# Antibody Fv variants against a putative endonuclease from Bacteroidota

The starting design was an antibody Fv modelled against a putative endonuclease from Bacteroidota, or possibly one domain of it. All structures and binding effects here are model predictions, and experiments might show otherwise.

Target sequence: MYVVYILFSKARSRYYVGQTSDIEKRFKRHNQGKVPSTKLGIPWELVLQIEVEGRSEAMVLEKRIKKRGAKRYLDNYFGV

Starting design: VH: EVQLVQSGAEVKKPGSSVKVSCKASGGSFIDSIFSWVRQAPGQGLEWMGAILPFFDHINYAQKFQGRVTITADESTSTAYMELSSLRSEDTAVYYCARWFSAGRYESYWGQGTLVTVSS VL: NFMLTQPHSVSESPGKTVTISCTRSSGSFEIFTAQWYQQRPGSAPTTVIYENSKRPSGVPDRFSGSIDSSSNSASLTISGLKTEDEADYYCQSHGTTSTVLVFGGGTKLTVL

Predicted starting complex, target first:
């Protein structure tokens, strides 16, 4: 049981894509500055989360999101 | 402007199927989540299922698993919900609601489609 | 899975303030935010609050939303009640998958 998720930082206008087995714990760690790669973008918003069966499916979905670009996927977030 | 226009009211016999359409305009279709929600007379809102076309991701409420099919057609910007093996208790107004995944909580609702199941 | 619990009905006089509660059985409203819908008789639902406290354009500022982490509840507050506020109000939230929605049972607001 894994969750693939997208975060957005309004302060930095940046997206982050990740996966976790515990979204509440992982999201809190991001906003507590305990994840180095996202520390500069605090505060983060949780934009989307999708539960998948396992790690293999999570890796496939994460790669698909990164290939299409989280920015491209979310460009309509501000254009609607 | 974001708008959802649903197909018209239908009267169906028990055991048949109904397919309700939801034509979307405004915003990006493929990035949206389309939910189907029904309301029986005098009752509350009941979630049936949803589709996020961008990821080919579909979820159905367990109550409707096996009877409901939700699809989306990007070329026509239309979402569909088909409910099979209709019974009198399926008489309800069926709503589509559009959620933008990036703005994920602000939703826009169609006008509703009354489906009446009677012998 | 989780449940959202609302009172069945509330009533209050014009000009007064009413608060409608929504309690979530598991998971935090801080992550799984609350949405509120107004439904007048014969009409489709409309969004009055989303993401706990945000108002869509066109919704009067007398509608407000909040959450209380200690009780894991969300609240819709309507001040300066008007007779046109008489409607059914639904809270809604989502699970670990953004496409899976749960609605509360609804609250009938009577303005007397």
């Amino acid at each position: 049981m894994y969750v693939v998720y997208i975060l957005f930082s309004k302060a930095r206008s940046r997206y982050y894509v990740g996966q976790t087995s515990d979204i509440e714990k992982r999201f809190k760690r991001h906003n507590q500055g305990k994840v180095p790669s996202t520390k500069l973008g605090i505060p983060w918003e949780l934009v989307l989360q999708i539960e998948v069966e396992g790690r293999s499916e999570a890796m496939v979905l994460e790669k698909r999101i990164k290939k299409r670009g989280a920015k491209r996927y979310l460009d309509n977030y501000f254009g609607v | 402007e974001v708008q959802l226009v649903q197909s018209g009211a239908e009267v169906k016999k028990p055991g048949s199927s109904v397919k309700v359409s939801c034509k979307a305009s405004g915003g990006s279709f493929i990035d949206s989540i389309f939910s189907w929600v029904r309301q029986a007379p005098g009752q509350g809102l009941e979630w049936m299922g949803a589709i996020l076309p961008f990821f080919d991701h579909i979820n159905y409420a367990q109550k409707f698993q096996g009877r409901v099919t939700i699809t989306a057609d990007e070329s026509t910007s239309t979402a569909y919900m088909e409910l099979s093996s209709l019974r009198s208790e399926d008489t309800a107004v069926y709503y589509c609601a559009r959620w933008f995944s990036a703005g994920r909580y602000e939703s826009y609702w169609g006008q509703g489609t009354l489906v009446t199941v009677s012998s | 899975n989780f449940m959202l619990t609302q009172p069945h009905s509330v009533s209050e006089s014009p000009g007064k303030t009413v608060t409608i509660s929504c309690t979530r059985s598991s998971g935090s409203f801080e992550i799984f935010t609350a949405q509120w819908y107004q439904q007048r008789p014969g009409s489709a639902p409309t969004t009055v609050i989303y993401e706990n406290s945000k108002r869509p354009s066109g919704v009067p500022d007398r509608f407000s939303g909040s959450i209380d982490s200690s009780s894991n509840s969300a609240s819709l507050t309507i001040s300066g009640l008007k007779t046109e506020d008489e409607a059914d109000y639904y809270c809604q939230s989502h699970g670990t998958t953004s496409t899976v929605l749960v609605f509360g049972g609804g609250t009938k607001l009577t303005v007397l």

Binder residues carry H: (heavy chain) or L: (light chain), and target residues have no prefix. Numbering is sequential along each chain, not by an antibody scheme.

CDR-L3 lay along a target strand, where L:Ser98 hydrogen-bonded to Gln49, and L:Thr96 and L:Thr97 to Glu51. In CDR-H2, H:Phe55 rested against Leu48, Ile50, Leu61 and Ile65, flanked by H:Leu52 on Leu48, H:His57 on Ile50 and H:Phe54 on Arg68. H:Ser101 of CDR-H3 hydrogen-bonded to Tyr73. CDR-L1 met a helix, with L:Ile31 against Glu24 and Phe27, and L:Phe32 against Glu24. Each variant was made from the best design so far, the incumbent.

1. L:Ser98Pro, in CDR-L3, gave a far poorer predicted binder than the start. The serine had hydrogen-bonded to the backbone of target Gln49 through both its main chain and its side chain, whereas the proline variant could not be placed reliably. Proline lacks both an amide hydrogen and a hydroxyl, so it probably could not sustain this pairing.

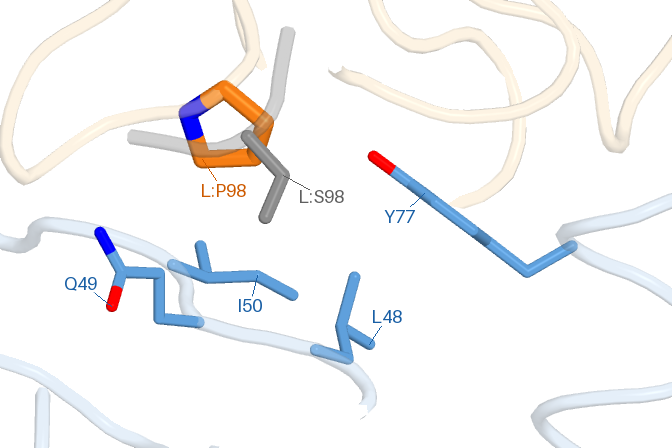
L:Ser98Pro beside target Leu48, Gln49, Ile50 and Tyr77, with the old side chain gray, the new one orange and target residues blue. Dashes in these pictures mark polar contacts in a single prediction; the text follows the consensus of the predictions, so the two can differ.

2. H:Ala102Gly, in CDR-H3, left predicted binding about unchanged, and the start remained the incumbent. Alanine had only grazed target Val47, and glycine only grazed Tyr73. The methyl group apparently contributed little in this pose.

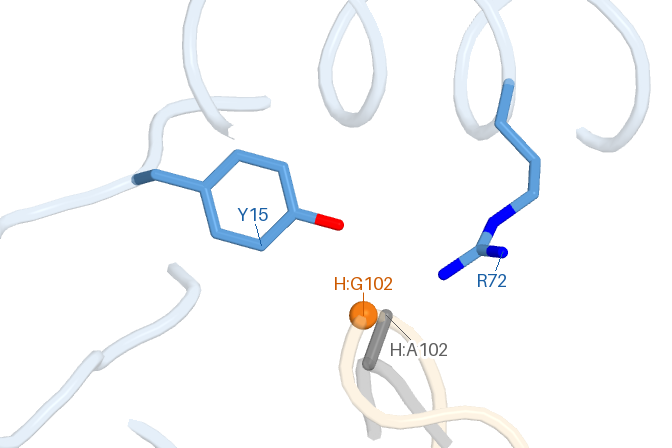
H:Ala102Gly with target Tyr15 and Arg72, the old binder laid onto the new pose.

3. L:Ser98Leu was far inferior by the score. The serine's hydrogen bonds to target Gln49 gave way to a complex with no dependable pose. Leucine retains a backbone amide hydrogen, so the lost hydroxyl or the branched, nonpolar bulk beside the strand was the likelier cause.

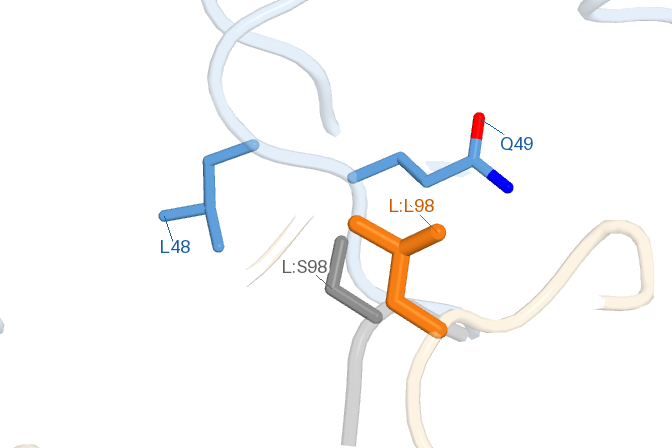
L:Ser98Leu beside target Leu48 and Gln49.

4. With L:Ile31Leu, in CDR-L1, predicted binding was much the same, and the change was not kept. Leucine held isoleucine's contacts with target Glu24 and Phe27 and also reached Ile23 and Leu46. Spreading the same nonpolar volume over more neighbours brought no evident benefit.

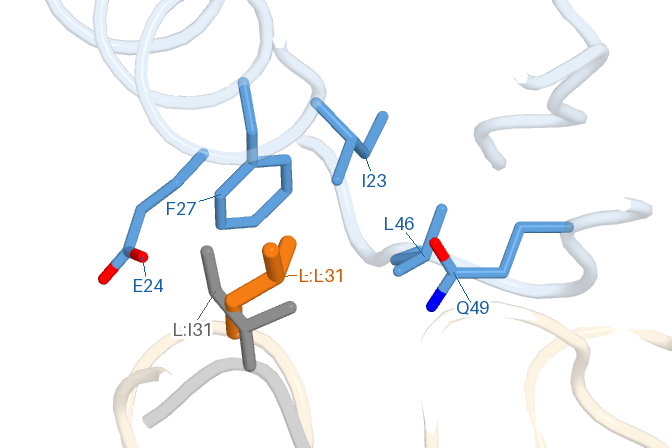
L:Ile31Leu among target Ile23, Glu24, Phe27 and Leu46.

5. H:Phe55Val, in CDR-H2, greatly reduced predicted binding. The ring had bridged target Leu48 and Ile50 on the strand and Leu61 and Ile65 on a helix. With valine, the model settled on no convincing arrangement. Although also hydrophobic, valine was probably too short to span this patch.

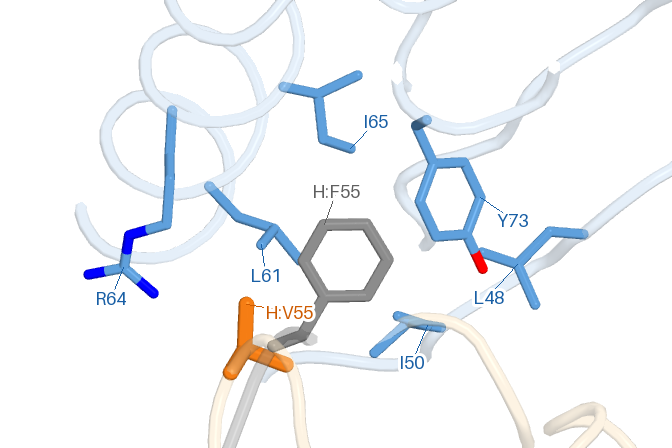
H:Phe55Val laid onto the earlier design's pose, with target Leu48, Ile50, Leu61 and Ile65.

6. The L:Ser28Asn variant, in CDR-L1, was level with the incumbent by the score and was set aside. Serine had been at the edge of contact with target Glu24. Asparagine formed a hydrogen bond to it, and the pose shifted. A surface hydrogen bond competes with water, which may explain the lack of gain.

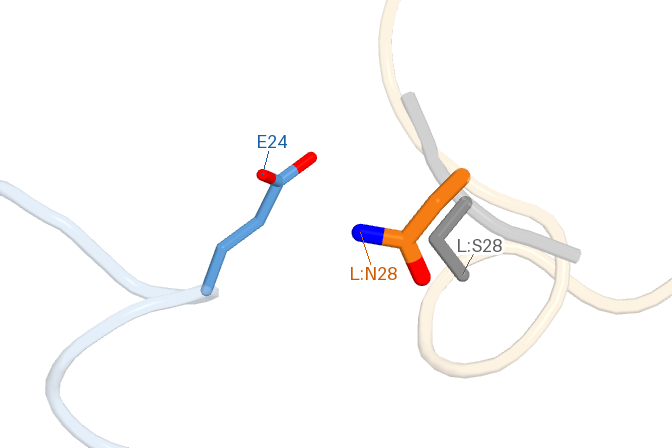
L:Ser28Asn beside target Glu24.

7. H:Ala102Asp made a much poorer predicted binder. Alanine had lightly brushed target Val47, while the aspartate variant had no trustworthy pose. Since glycine had been tolerated, the penalty probably came from adding charge or bulk. A carboxylate is costly to take out of water without a polar partner.

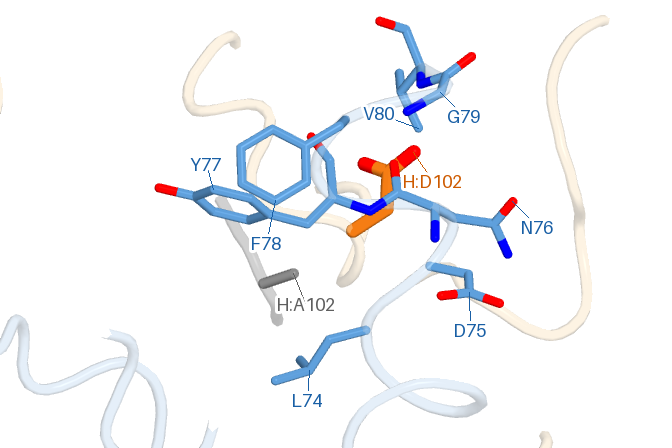
H:Ala102Asp laid onto the earlier design's pose, with target Leu74, Asp75, Tyr77 and Phe78.

8. H:Ser101Ile, in CDR-H3, improved predicted binding, and this variant became the incumbent. Serine's hydrogen bond to target Tyr73 was replaced by packing against both Tyr73 and Leu48, suggesting that this spot suited a nonpolar side chain better than a hydroxyl. Elsewhere, H:Arg104 gained a salt bridge to Glu45 and H:Phe55 met Arg64, while H:Leu52 left Leu48. Those adjustments may have shared in the gain.

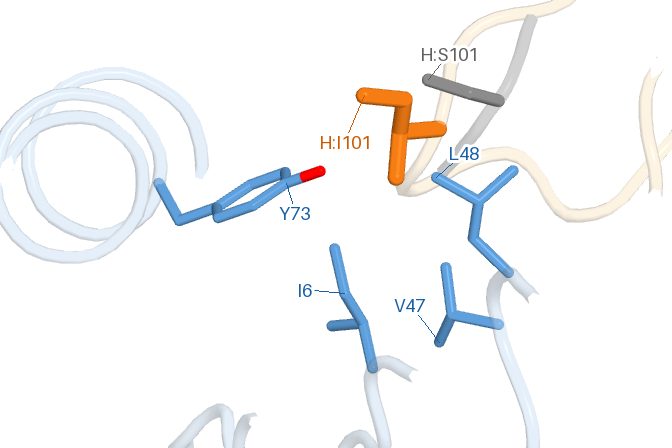
H:Ser101Ile among target Ile6, Val47, Leu48 and Tyr73.

9. L:Thr97Ser, in CDR-L3, was superior by the score and was carried forward with H:Ser101Ile. Serine kept the hydrogen bond to the backbone of target Glu51 but gave up threonine's packing against Ile50. H:Phe100 and H:Ala102 now reached Tyr77, and L:Thr96 gained a backbone hydrogen bond to Gln49. Contacts of H:Asp31 with Arg72 and H:Phe55 with Arg64 disappeared. Removing the methyl while keeping the hydroxyl may have let the loops seat more comfortably.

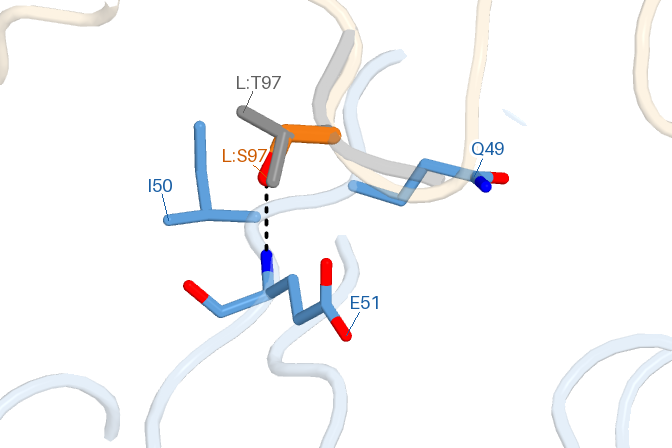
L:Thr97Ser along target Gln49, Ile50 and Glu51.

10. H:Ile30Tyr, in CDR-H1, made no clear difference to predicted binding and was not retained. Isoleucine had only skimmed target Arg72, and tyrosine found no lasting partner. The larger ring seemed to have nothing to engage at this edge of the interface.

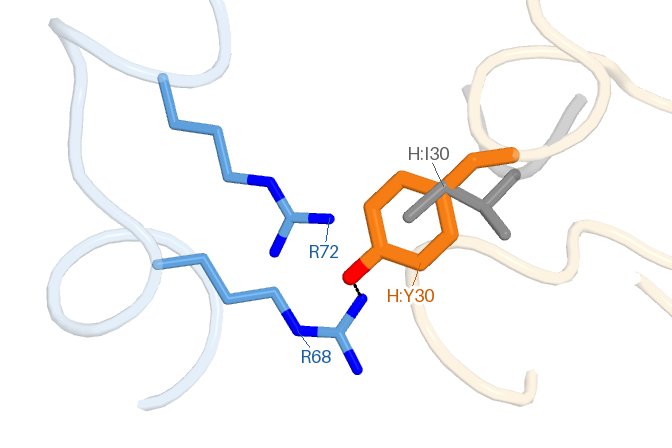
H:Ile30Tyr with target Arg68 and Arg72.

11. L:Gly27Ser, in CDR-L1, gave a comparable predicted binder, so the incumbent stood. Both residues made only glancing contact with target Glu24, and the added hydroxyl found no bond to the target. The backbone hydrogen bond from L:Thr96 to Gln49 was lost without apparent cost.

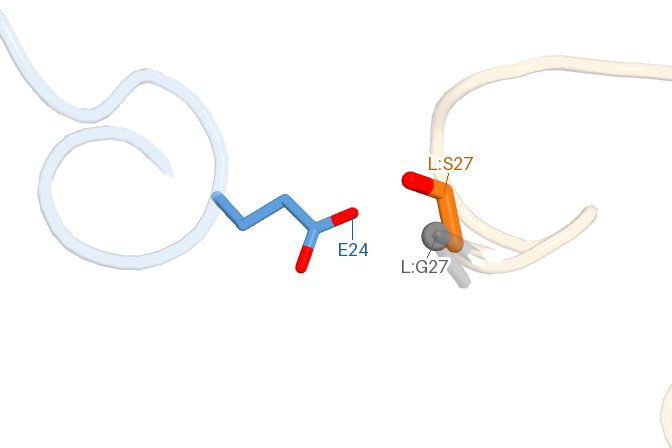
L:Gly27Ser beside target Glu24.

12. With L:Ser97Gly, predicted binding was reduced. The hydrogen bond to the backbone of target Glu51 vanished, leaving faint contact with Gln49 and Glu51. Neighbouring L:Thr96 lost its hold on both residues, and H:Phe100 left Tyr77. New contacts of H:Leu52 with Ile50, H:Phe55 with Arg64 and L:Thr96 with Val3 did not compensate. Together with variant 9, this suggested that the position favored a small side chain bearing a hydroxyl, though glycine may also have loosened the loop.

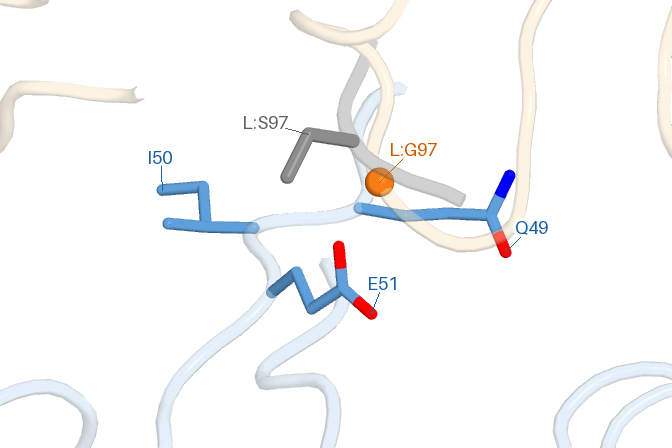
L:Ser97Gly along target Gln49, Ile50 and Glu51.

13. L:Ser98Asn was inferior to the incumbent by the score. Asparagine preserved the main-chain pairing with target Gln49, hydrogen-bonded to the backbones of Val47 and Gln49, and lay against Leu48 and Gln49. H:Leu52 also returned to Leu48. These richer contacts did not explain the decline, although a larger polar group may have been harder to accommodate against the strand.

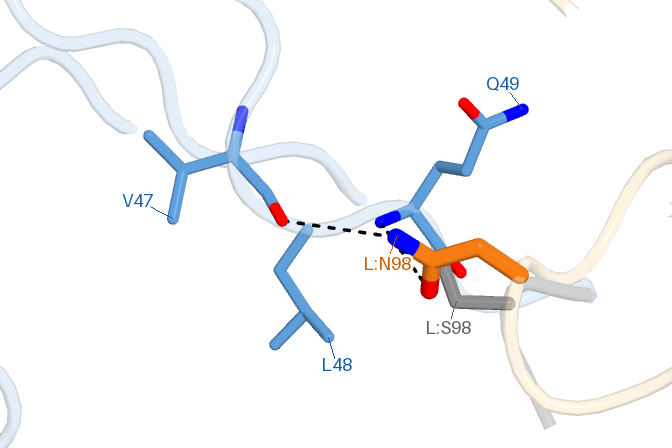
L:Ser98Asn along target Val47, Leu48 and Gln49.

14. H:Gly27Ala, in CDR-H1, yielded a poorer predicted binder. Neither residue touched the target consistently, so any effect was presumably indirect, perhaps through a loop conformation that favored glycine. H:Leu52 and H:Phe55 gained contact with target Leu48, while H:Phe55 lost Leu61 and L:Thr96 lost its backbone hydrogen bond to Gln49.

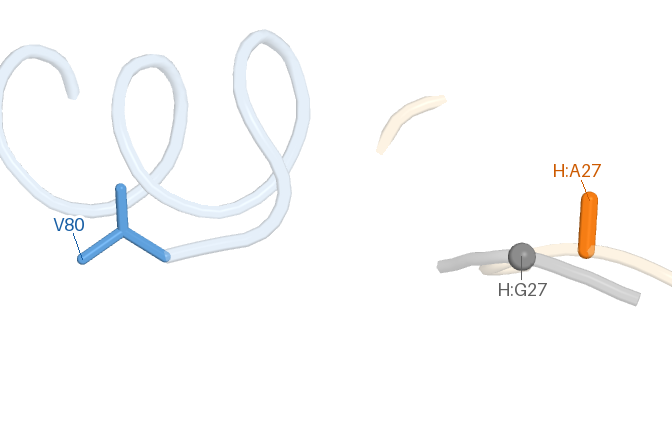
H:Gly27Ala with target Val80.

15. After L:Thr96Ile, in CDR-L3, predicted binding was essentially unchanged, and threonine stayed. Isoleucine kept the backbone hydrogen bond to target Gln49 and the packing against Glu51, but not the contact with Met1. Either beta-branched residue seemed to serve, with no need for a hydroxyl.

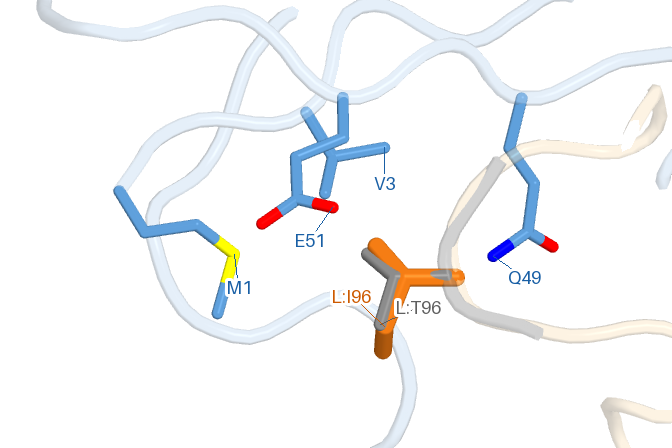
L:Thr96Ile among target Met1, Val3, Gln49 and Glu51.

16. H:Phe54Leu, in CDR-H2, roughly matched the incumbent by the score and was not adopted. Phenylalanine had lain against target Arg68 and Tyr73 and made a backbone hydrogen bond to Arg64. Leucine merely brushed Gly69, and H:Phe100 lost Tyr77. The contacts did not explain why so much could be given up without a penalty.

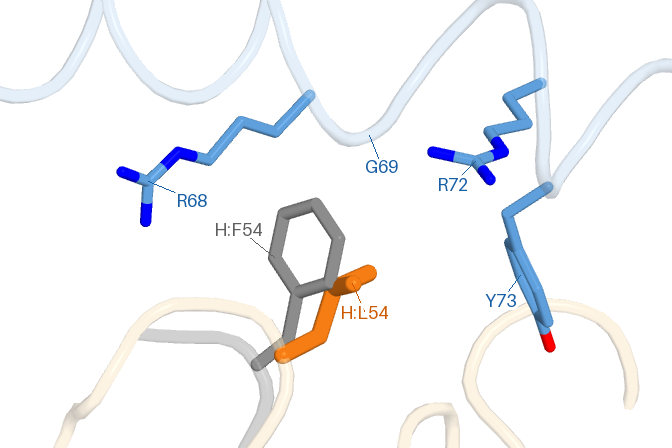
H:Phe54Leu near target Arg68, Gly69, Arg72 and Tyr73.

17. L:Ser98Trp reduced predicted binding. Tryptophan kept the main-chain pairing, made a further hydrogen bond to target Gln49 and spread along the strand from Leu46 to Gln49. However, serine's side-chain bond to the Gln49 backbone was gone, as was the salt bridge between H:Arg104 and Glu45. As with the other replacements here, a compact hydroxyl appeared to fit better than added bulk.

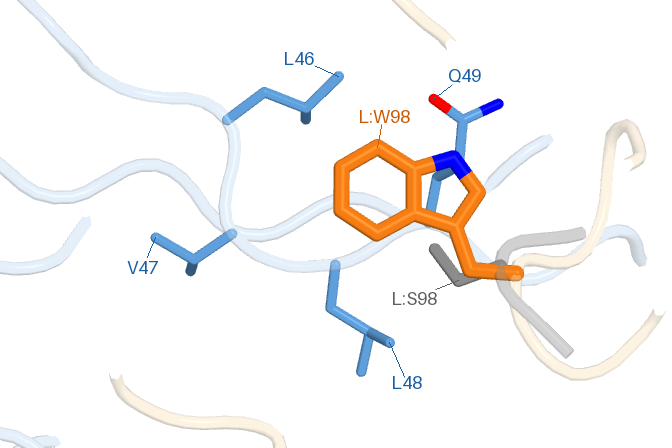
L:Ser98Trp along target Leu46, Val47, Leu48 and Gln49.

18. L:Ile31Val, in CDR-L1, produced a better predicted binder, which became the incumbent. Valine kept the contacts with target Glu24 and Phe27 and added Ile23, while L:Ser28 gained a hydrogen bond to Glu24. Leucine had also reached Ile23 without benefit in an earlier background, so that contact alone was an unlikely explanation. The shorter side chain may have let the loop settle closer to the helix.

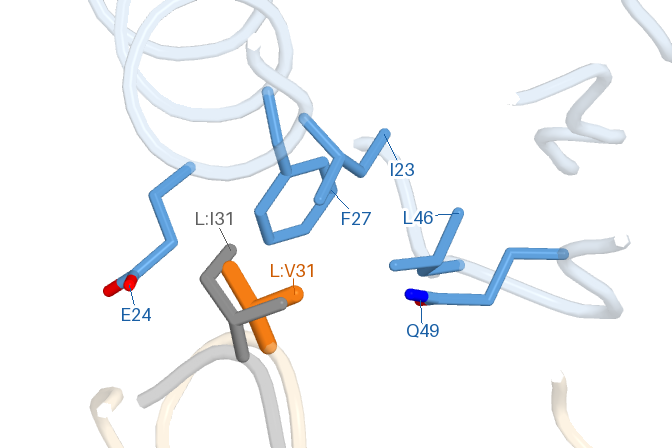
L:Ile31Val among target Ile23, Glu24, Phe27 and Leu46.

The best design overall was variant 18, which combined H:Ser101Ile, L:Thr97Ser and L:Ile31Val. It was a far better predicted binder than the start, and its interface was modelled with moderate confidence.

Final design: VH: EVQLVQSGAEVKKPGSSVKVSCKASGGSFIDSIFSWVRQAPGQGLEWMGAILPFFDHINYAQKFQGRVTITADESTSTAYMELSSLRSEDTAVYYCARWFIAGRYESYWGQGTLVTVSS VL: NFMLTQPHSVSESPGKTVTISCTRSSGSFEVFTAQWYQQRPGSAPTTVIYENSKRPSGVPDRFSGSIDSSSNSASLTISGLKTEDEADYYCQSHGTSSTVLVFGGGTKLTVL

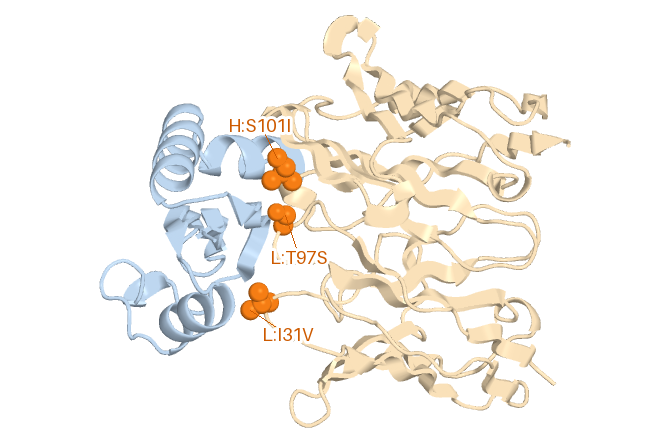
The whole final complex, with the target pale blue, the binder pale orange and the side chains that differ from the start as orange spheres.

Against this target, the predictions favored small hydroxyl side chains facing the strand backbone, with L:Ser98 at Gln49 and L:Ser97 at Glu51. On the adjoining nonpolar surface they favored hydrophobic groups: the large ring of H:Phe55 against Leu61 and Ile65, and H:Ile101 against Leu48 and Tyr73. Compact L:Val31 suited the helix bearing Ile23, Glu24 and Phe27, and small, uncharged H:Ala102 sat against Leu74, Tyr77 and Phe78. H:Arg104 and L:Lys54 formed salt bridges with Glu45 in the final model, though neither was varied.

The predictions disfavored every replacement tried for L:Ser98, even those that added contacts. They also went against shrinking H:Phe55 to valine, placing aspartate at H:Ala102, removing the side chain of L:Ser97 and replacing H:Gly27 with alanine. Overall, they favored a close fit of size and polarity over simply touching more of the target.